Engineer: The target is a bacterial DUF1330 domain-containing protein: MASAYIVFVRERSVDGDALAHYSALVPPTFAGRNVNFHVAYGRQEVLEGPKADGVVVLEFESWDEARRWYDSPEYQAAIPVRQGGATFRAILVEGTA

The starting binder is a nanobody: DVQLVESGGGLVQPGGSLRLSCAASGRTSSIKEMGWFRQAPGKAREFVVAINWNGGTQDAVSLEGRFTISRDNAKNTVYLQINSLRPEDTAVYYCASDVRPVFPFYPTVENFDYWGQGTLVTVSS

Backbone model:
């Protein structure tokens, strides 16, 4: 089964308190899951296209595991808080291996 | 323990620039993130900018990119570059460090374990 990835791009940030609140809600959502962070707000440069305030790339064991995390009650509860803090693109993709 | 010492504060004119320094000593190998906070008269201490151990930086949404952090690992020192200074930037600027492994997040005062004594920046009105 190929790994799956969720790419988060934070595009336009509007509320730092909401982003701080979201940051506190997220770690418990990973409990019991095998999630690897490949990119977590590291050094970045936008080479083309719109500005990005930050990028996260999460790896899951499979597409289904990524969907289960995203659809979990704990993460779903965090989404409105995240969206209050910034505009995001969140894209689930299948990996080559 | 980690000790933090800020320097570089002073009186500046509006539109000017200033560079603050924060030198860390003690158990510096345990540091995972360093950042700058500020406290204006009558206000709560607020996040300005931070840099984590993997080189990623974040700046406060409200400050719109006028504040830049950089790090000299060989000297265990971070720098705060403040551009286009305004009277509302008048504050005591504090350096802070976090030694706990943490999820990448938007920094708050509660996330940081060690603090410097602060350096005053005054922007004339």

How does it sit?

Analyst: All structures and outcomes here are computed predictions about the interface, not measurements. Numbering is sequential along each chain, with no antibody scheme.

In the binder's CDR3 loop, Phe103 rests against target Val26, Pro27, Phe30 and Phe37. Binder Tyr106 covers the target helix at Gly16, Leu19 and Ala20 and makes a backbone hydrogen bond to its Ser23, while binder Thr108 also meets Ala20. In CDR2, Gln58 hydrogen-bonds to target Arg10 and leans on Tyr41. Framework Val61 lies against target Ser13, Val14 and Gly16.

Engineer: What's the binding verdict on the binder swaps p.Phe105Arg and p.Tyr106Leu?

Analyst: Unfavorable: much weaker predicted binding, with no reliable pose. Phe105 only grazes target Ser23, whereas Tyr106 covers the helix. Either the added charge or the lost tyrosine ring could be responsible.

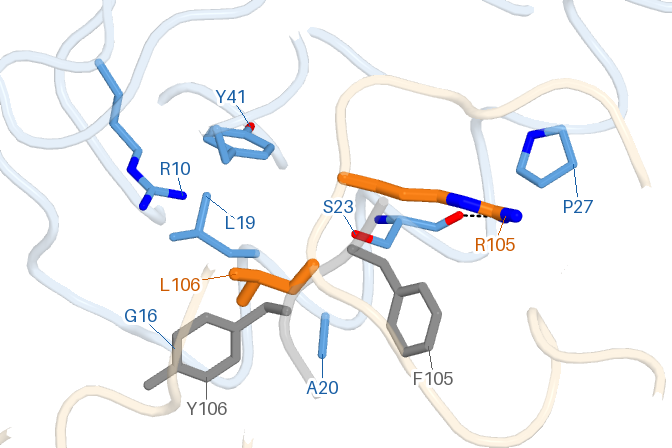
Swaps p.Phe105Arg and p.Tyr106Leu, with old side chains gray, new ones orange, and target residues including Leu19, Ala20 and Ser23 blue. Here and below, any dashes link polar atoms that lie close in one sampled model; the text follows the consensus of the predictions, so the two can differ.

Engineer: Does p.Phe105Leu alone reduce binding?

Analyst: No, predicted binding holds. Leucine brushes target Arg10, Ser23 and Tyr41, staying peripheral like the ring it replaces. Binder Asn52 gains a hydrogen bond to target Tyr41's backbone, but the start remains the working design.

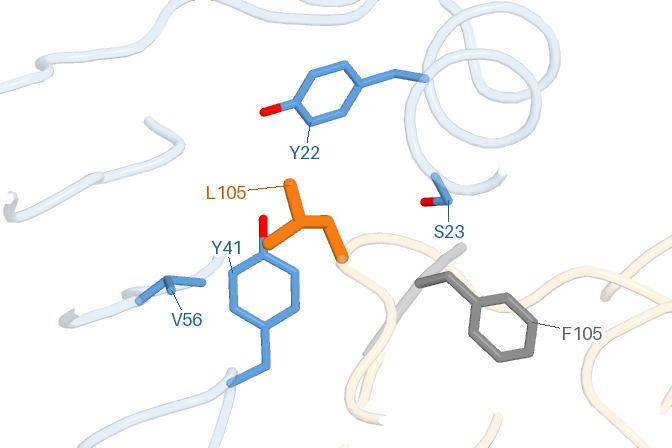
Swap p.Phe105Leu near target Tyr22, Ser23, Tyr41 and Val56.

Engineer: Would you expect p.Gly55Ser, p.Phe105Leu and p.Tyr106Val to loosen the hold?

Analyst: Yes, the modelled hold loosens sharply, leaving no dependable pose. Gly55 only skims target Arg43. Since Leu105 is tolerated alone, suspicion falls on the serine, or on valine being too short to replace Tyr106.

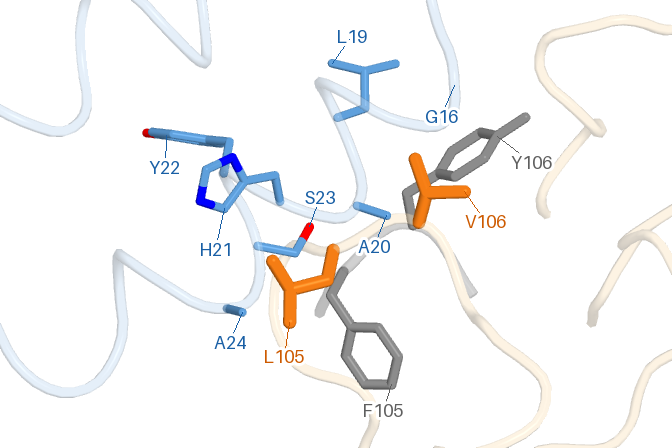
Swaps p.Phe105Leu and p.Tyr106Val, overlaid on the earlier pose, near target Leu19, Ala20 and Ser23.

Engineer: What's the verdict on p.Asn52Tyr with p.Gly55Phe?

Analyst: Unfavorable: far weaker computed binding, and no convincing placement. The small originals lightly touch target Ala40, Tyr41 and Arg43, where two aromatic rings may not fit.

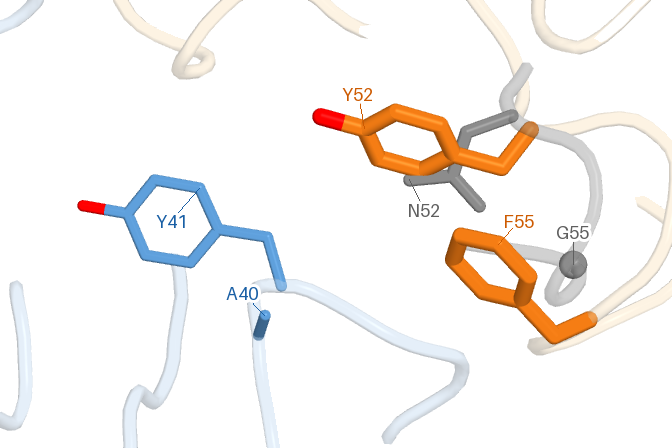
Swaps p.Asn52Tyr and p.Gly55Phe, overlaid on the earlier pose, beside target Ala40 and Tyr41.

Engineer: Do p.Asn54Gly and p.Phe103Asn reduce binding?

Analyst: No, predicted binding holds. Neither new residue keeps steady contact, so Phe103's hydrophobic packing is lost. Other contacts may compensate: binder Pro104 meets target Phe37, binder Phe105 meets target Pro27, and binder Asn52 bonds to target Tyr41's backbone. The working design stays.

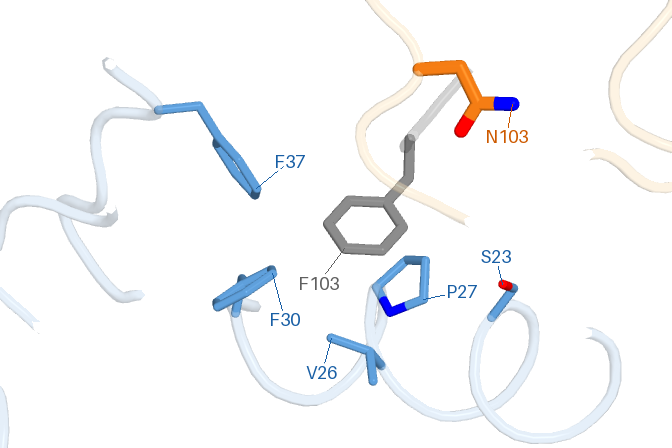
Swap p.Phe103Asn near target Val26, Pro27, Phe30 and Phe37.

Engineer: Would p.Val99Thr, p.Phe103Pro and p.Pro104Gly loosen the hold?

Analyst: No, the expected hold is about the same, and this candidate isn't kept. Position 99 has no steady contact either way, Pro103 just reaches target Phe37 and Ala40, and Gly104 grazes target Tyr41 and Val56. Binder Asn52's bond appears again, perhaps offsetting the lost ring.

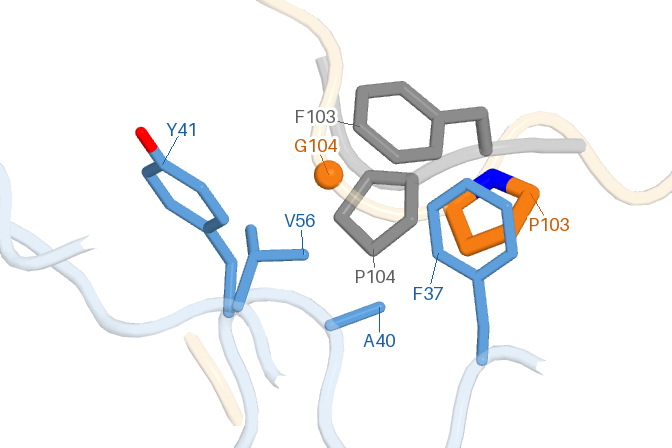
Swaps p.Phe103Pro and p.Pro104Gly near target Phe37, Ala40 and Tyr41, with the old binder overlaid on the new pose.

Engineer: What's the verdict on p.Asn54Asp, p.Phe103Pro and p.Pro104Ile?

Analyst: Favorable: stronger predicted binding, making this the working design. Pro103 trades the ring's broad contact for packing on target Phe37 and Ala40, and Ile104 brushes target Ser23 and Tyr41. Asp54 only skims target Gly42 and Arg43, though its negative charge may suit the arginine. Binder Asn52 also bonds to target Tyr41's backbone. No single swap can take the credit.

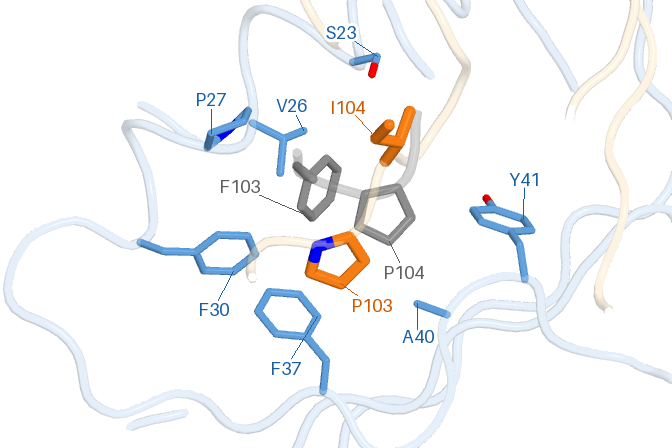
Swaps p.Phe103Pro and p.Pro104Ile near target Ser23, Phe37, Ala40 and Tyr41.

Engineer: Does p.Phe105Leu reduce binding in this setting?

Analyst: No, it increases predicted binding and is carried forward. In the altered loop, Phe105 sits among target Ser23, Val26, Phe30, Phe37, Tyr41 and Val56. Leucine keeps all but Phe30 and Val56, and may fit this largely hydrophobic pocket more comfortably. That would matter little while the position was peripheral.

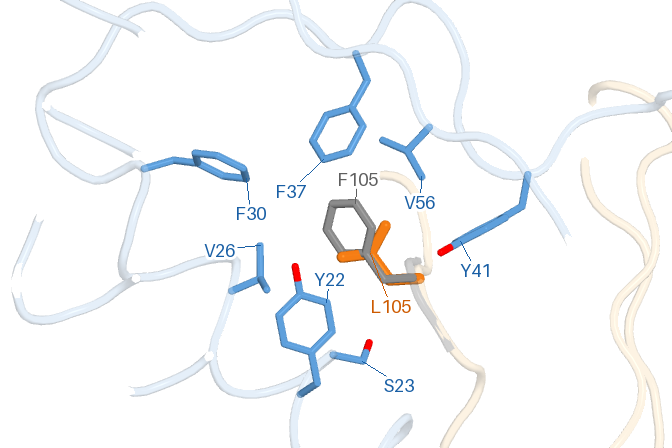
Swap p.Phe105Leu among target Ser23, Val26, Phe37 and Tyr41.

Engineer: Would p.Asn52Phe, p.Asp54Gly and p.Thr57Lys loosen the hold?

Analyst: Yes, the predicted hold loosens greatly, with no trustworthy pose. Asp54 and Thr57 make only glancing contacts, but phenylalanine cannot hydrogen-bond as Asn52's side chain can, which is one plausible cause.

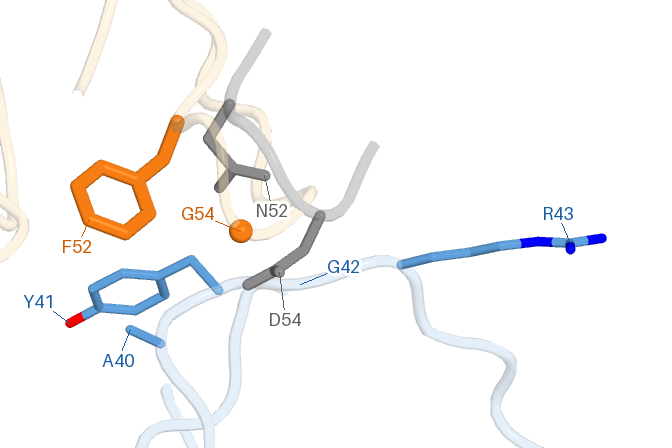
Swaps p.Asn52Phe and p.Asp54Gly beside target Ala40 through Arg43.

Engineer: What's the verdict on p.Asp54Phe, p.Gln58His and p.Ile104Val?

Analyst: Unfavorable: much weaker modelled binding, without a settled pose. The candidate removes the charge near target Arg43, risks the hydrogen bond to target Arg10, and trims a side chain grazing target Tyr41. These effects can't be separated.

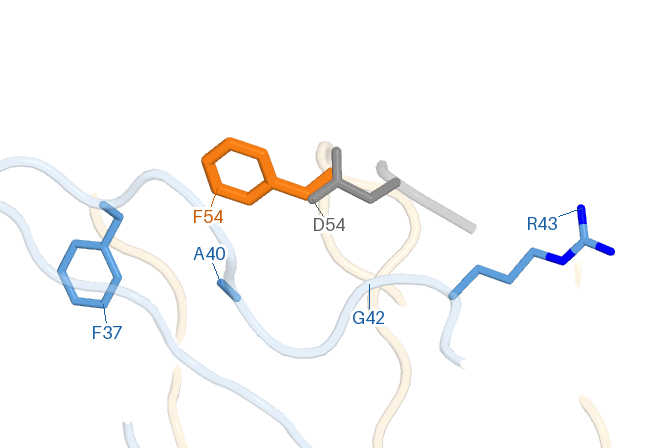
Swap p.Asp54Phe near target Gly42 and Arg43.

Engineer: Do p.Trp53Asp and p.Val99Thr reduce binding?

Analyst: No, they increase computed binding, and both join the working design. Neither position steadily touches the target before or after, so the effect looks indirect. Binder Asp54 gains a backbone-to-backbone hydrogen bond with target Arg43, while binder Gln58 stops leaning on target Tyr41, suggesting that CDR2 settles differently.

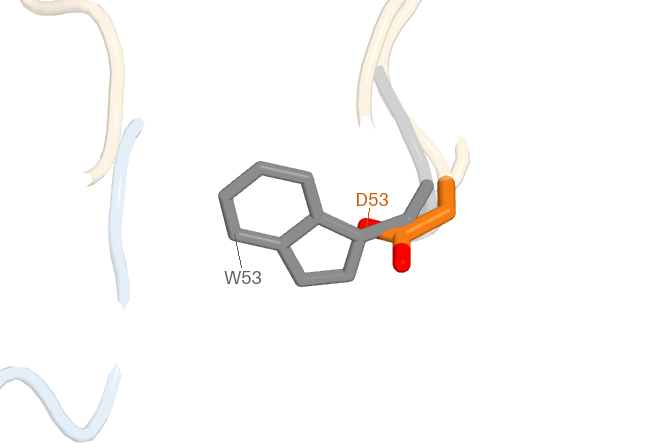
Swap p.Trp53Asp, with no target residue close enough to draw.

Engineer: Would p.Leu105Ser loosen the hold?

Analyst: Yes, the expected hold loosens greatly. Serine hydrogen-bonds to target Ser23 but gives up leucine's packing against Val26, Phe37 and Tyr41. Binder Val61 and Pro103 also lose packing on target Asp15 and Ala40, respectively. A polar bond apparently can't replace filling this pocket.

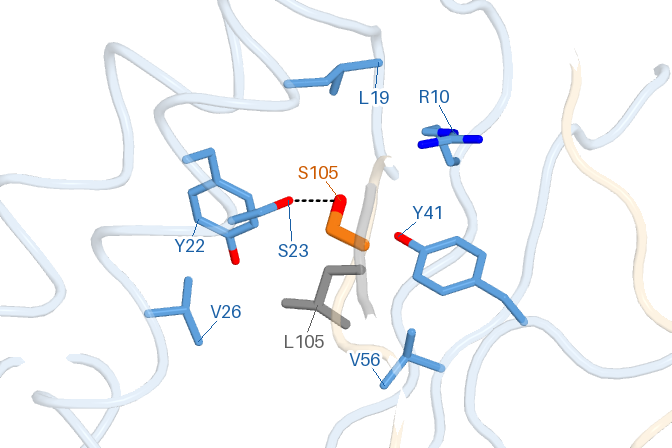
Swap p.Leu105Ser near target Ser23, Val26 and Tyr41.

Engineer: What's the verdict on p.Asn52Arg with p.Pro103Tyr?

Analyst: Unfavorable: far weaker predicted binding. Asn52 by now bonds to the backbones of target Ala40 and Tyr41, and arginine keeps only the first. Tyr103 retains target Phe37 but loses Ala40. Binder Asp54's backbone bond and Leu105's contact with target Phe37 also go, so the added bulk may displace neighbors.

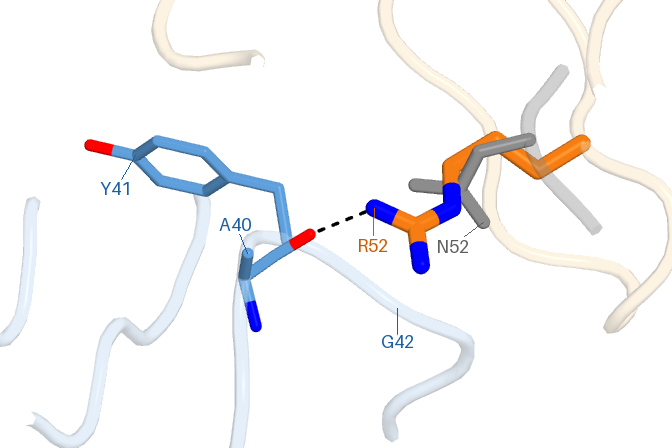
Swap p.Asn52Arg beside target Ala40, Tyr41 and Gly42.

Engineer: Do p.Glu33Met, p.Ile104Pro and p.Leu105Phe reduce binding?

Analyst: Yes, predicted binding falls steeply. Position 33 has no steady contact and 104 stays marginal. Phe105 adds target Tyr22, Val56 and a backbone bond to Ser23, and binder Gln58 and Val102 gain packing. However, binder Asp54 loses its backbone bond and Pro103 loses target Phe37. These mixed changes don't readily explain so large a drop.

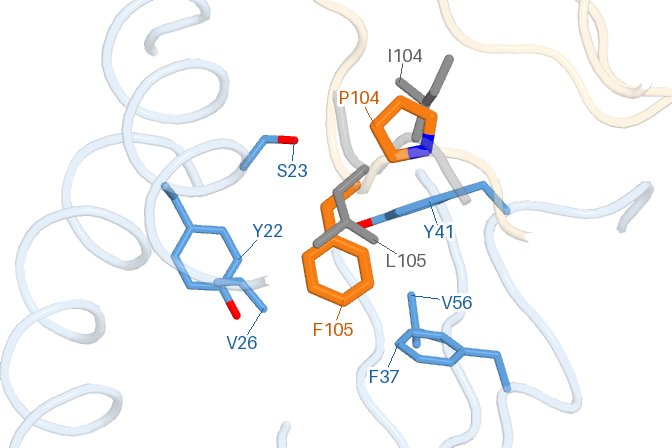
Swaps p.Ile104Pro and p.Leu105Phe near target Tyr22, Ser23, Phe37 and Val56.

Engineer: Would p.Gly56Ile, p.Leu105Ser and p.Tyr106Thr loosen the hold?

Analyst: Yes, the modelled hold loosens severely, and the placement is uncertain. Ser105 is already costly alone. Threonine may also uncover the target helix, and isoleucine adds bulk where glycine skims target Tyr41 through Arg43.

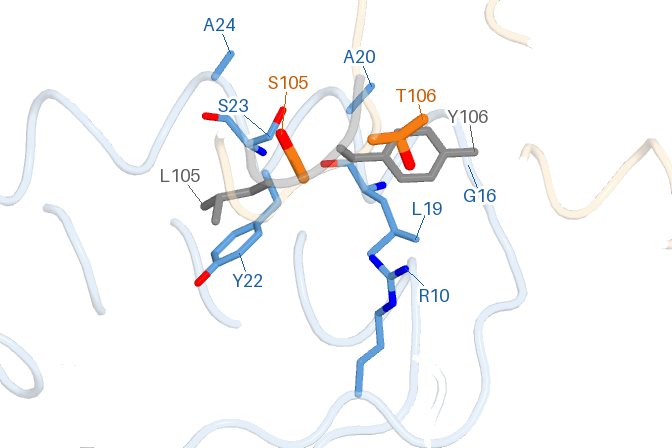
Swaps p.Leu105Ser and p.Tyr106Thr, overlaid on the earlier pose, near target Leu19, Ala20 and Ser23.

Engineer: What's the verdict on p.Gly56Tyr, p.Leu105Val and p.Tyr106Asp?

Analyst: Unfavorable: much weaker expected binding, with no credible pose. Tyrosine may crowd CDR2, valine may underfill the pocket, and aspartate would put charge against nonpolar target Leu19 and Ala20.

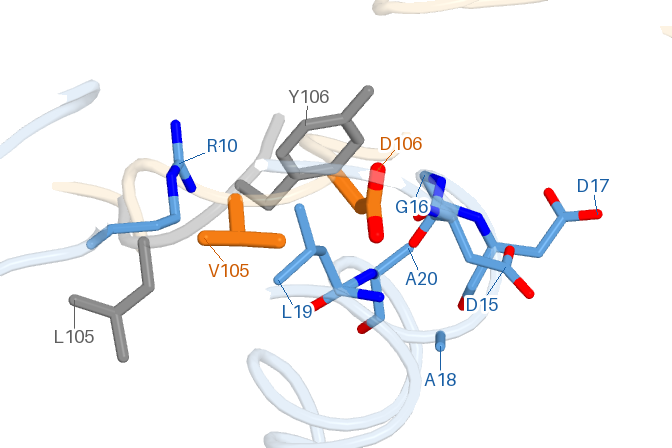
Swaps p.Leu105Val and p.Tyr106Asp, overlaid on the earlier pose, near target Gly16, Leu19 and Ala20.

Engineer: Do p.Asn52Gly, p.Gly56Ala and p.Leu105Glu reduce binding?

Analyst: Yes, computed binding drops heavily, and no clear pose emerges. Losing Asn52's hydrogen-bonding side chain and putting a charge in Leu105's hydrophobic pocket are both plausible causes.

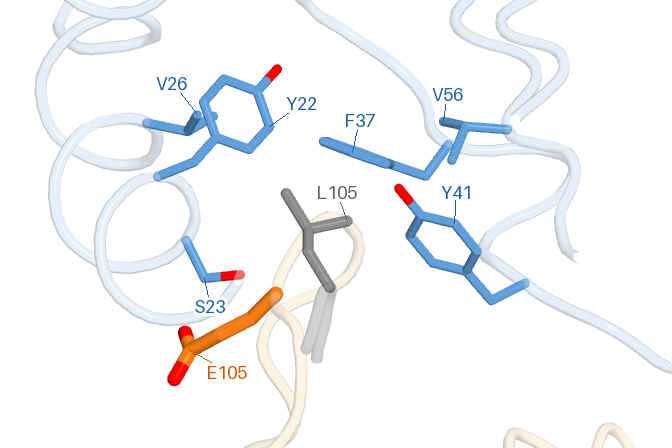
Swap p.Leu105Glu among target Val26, Phe37 and Tyr41.

Engineer: Would p.Leu105Gly loosen the hold?

Analyst: Yes, the predicted hold is far looser. Glycine merely grazes target Ser23 and Tyr41, and binder Pro103 loses its packing on target Phe37 and Ala40, although binder Gln58 regains target Tyr41. Leucine seems both to fill the pocket and to steady the loop.

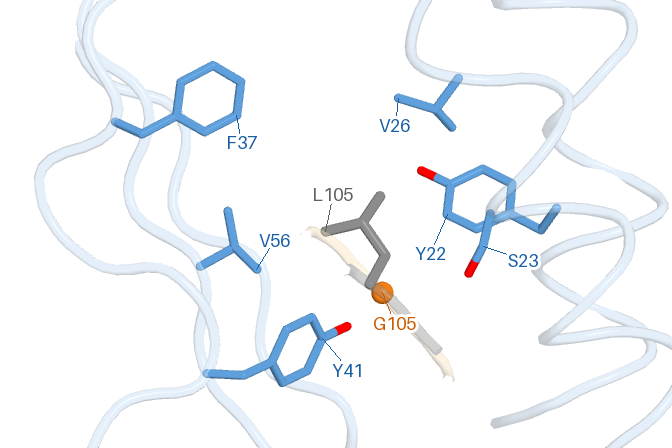
Swap p.Leu105Gly near target Ser23, Val26, Phe37 and Tyr41.

Engineer: Which design comes out best?

Analyst: The one carrying p.Trp53Asp, p.Asn54Asp, p.Val99Thr, p.Phe103Pro, p.Pro104Ile and p.Phe105Leu. It is predicted to bind far better than the start, with a confidently modelled interface: DVQLVESGGGLVQPGGSLRLSCAASGRTSSIKEMGWFRQAPGKAREFVVAINDDGGTQDAVSLEGRFTISRDNAKNTVYLQINSLRPEDTAVYYCASDTRPVPILYPTVENFDYWGQGTLVTVSS

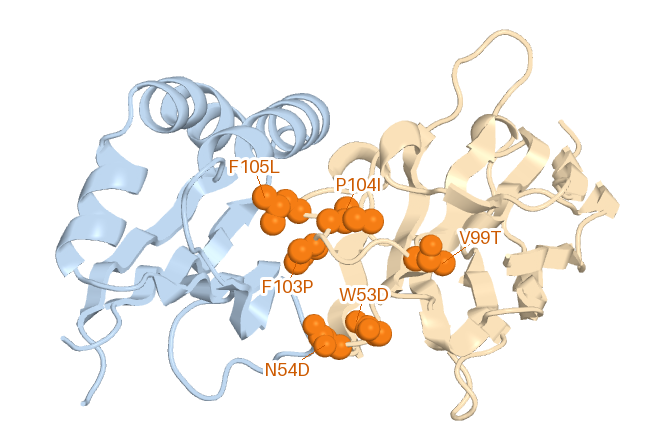
The final complex, with the target pale blue, the binder pale orange and changed side chains as orange spheres.

Engineer: So what does this target want from a binder?

Analyst: The predictions favor leucine at binder position 105, against target Val26, Phe37 and Tyr41. This has the best single-swap support, though the benefit appears only once Asp54, Pro103 and Ile104 are present. They also favor compact Pro103 against target Phe37 and Ala40, and keeping aromatic Tyr106 on the helix, with binder Val61 and Thr108 packing nearby.

In CDR2 they favor modest polar side chains: Asn52 bonding to the backbone of target Ala40 and Tyr41, Asp54 pairing backbones with target Arg43, and Gln58 reaching target Arg10. Binder Asp53 and Thr99 help as a pair without steady contact.

Avoid tiny or polar residues at 105. On evidence from combined swaps only, also avoid charge there, replacing Tyr106, and bulk at binder positions 52 and 54 through 56.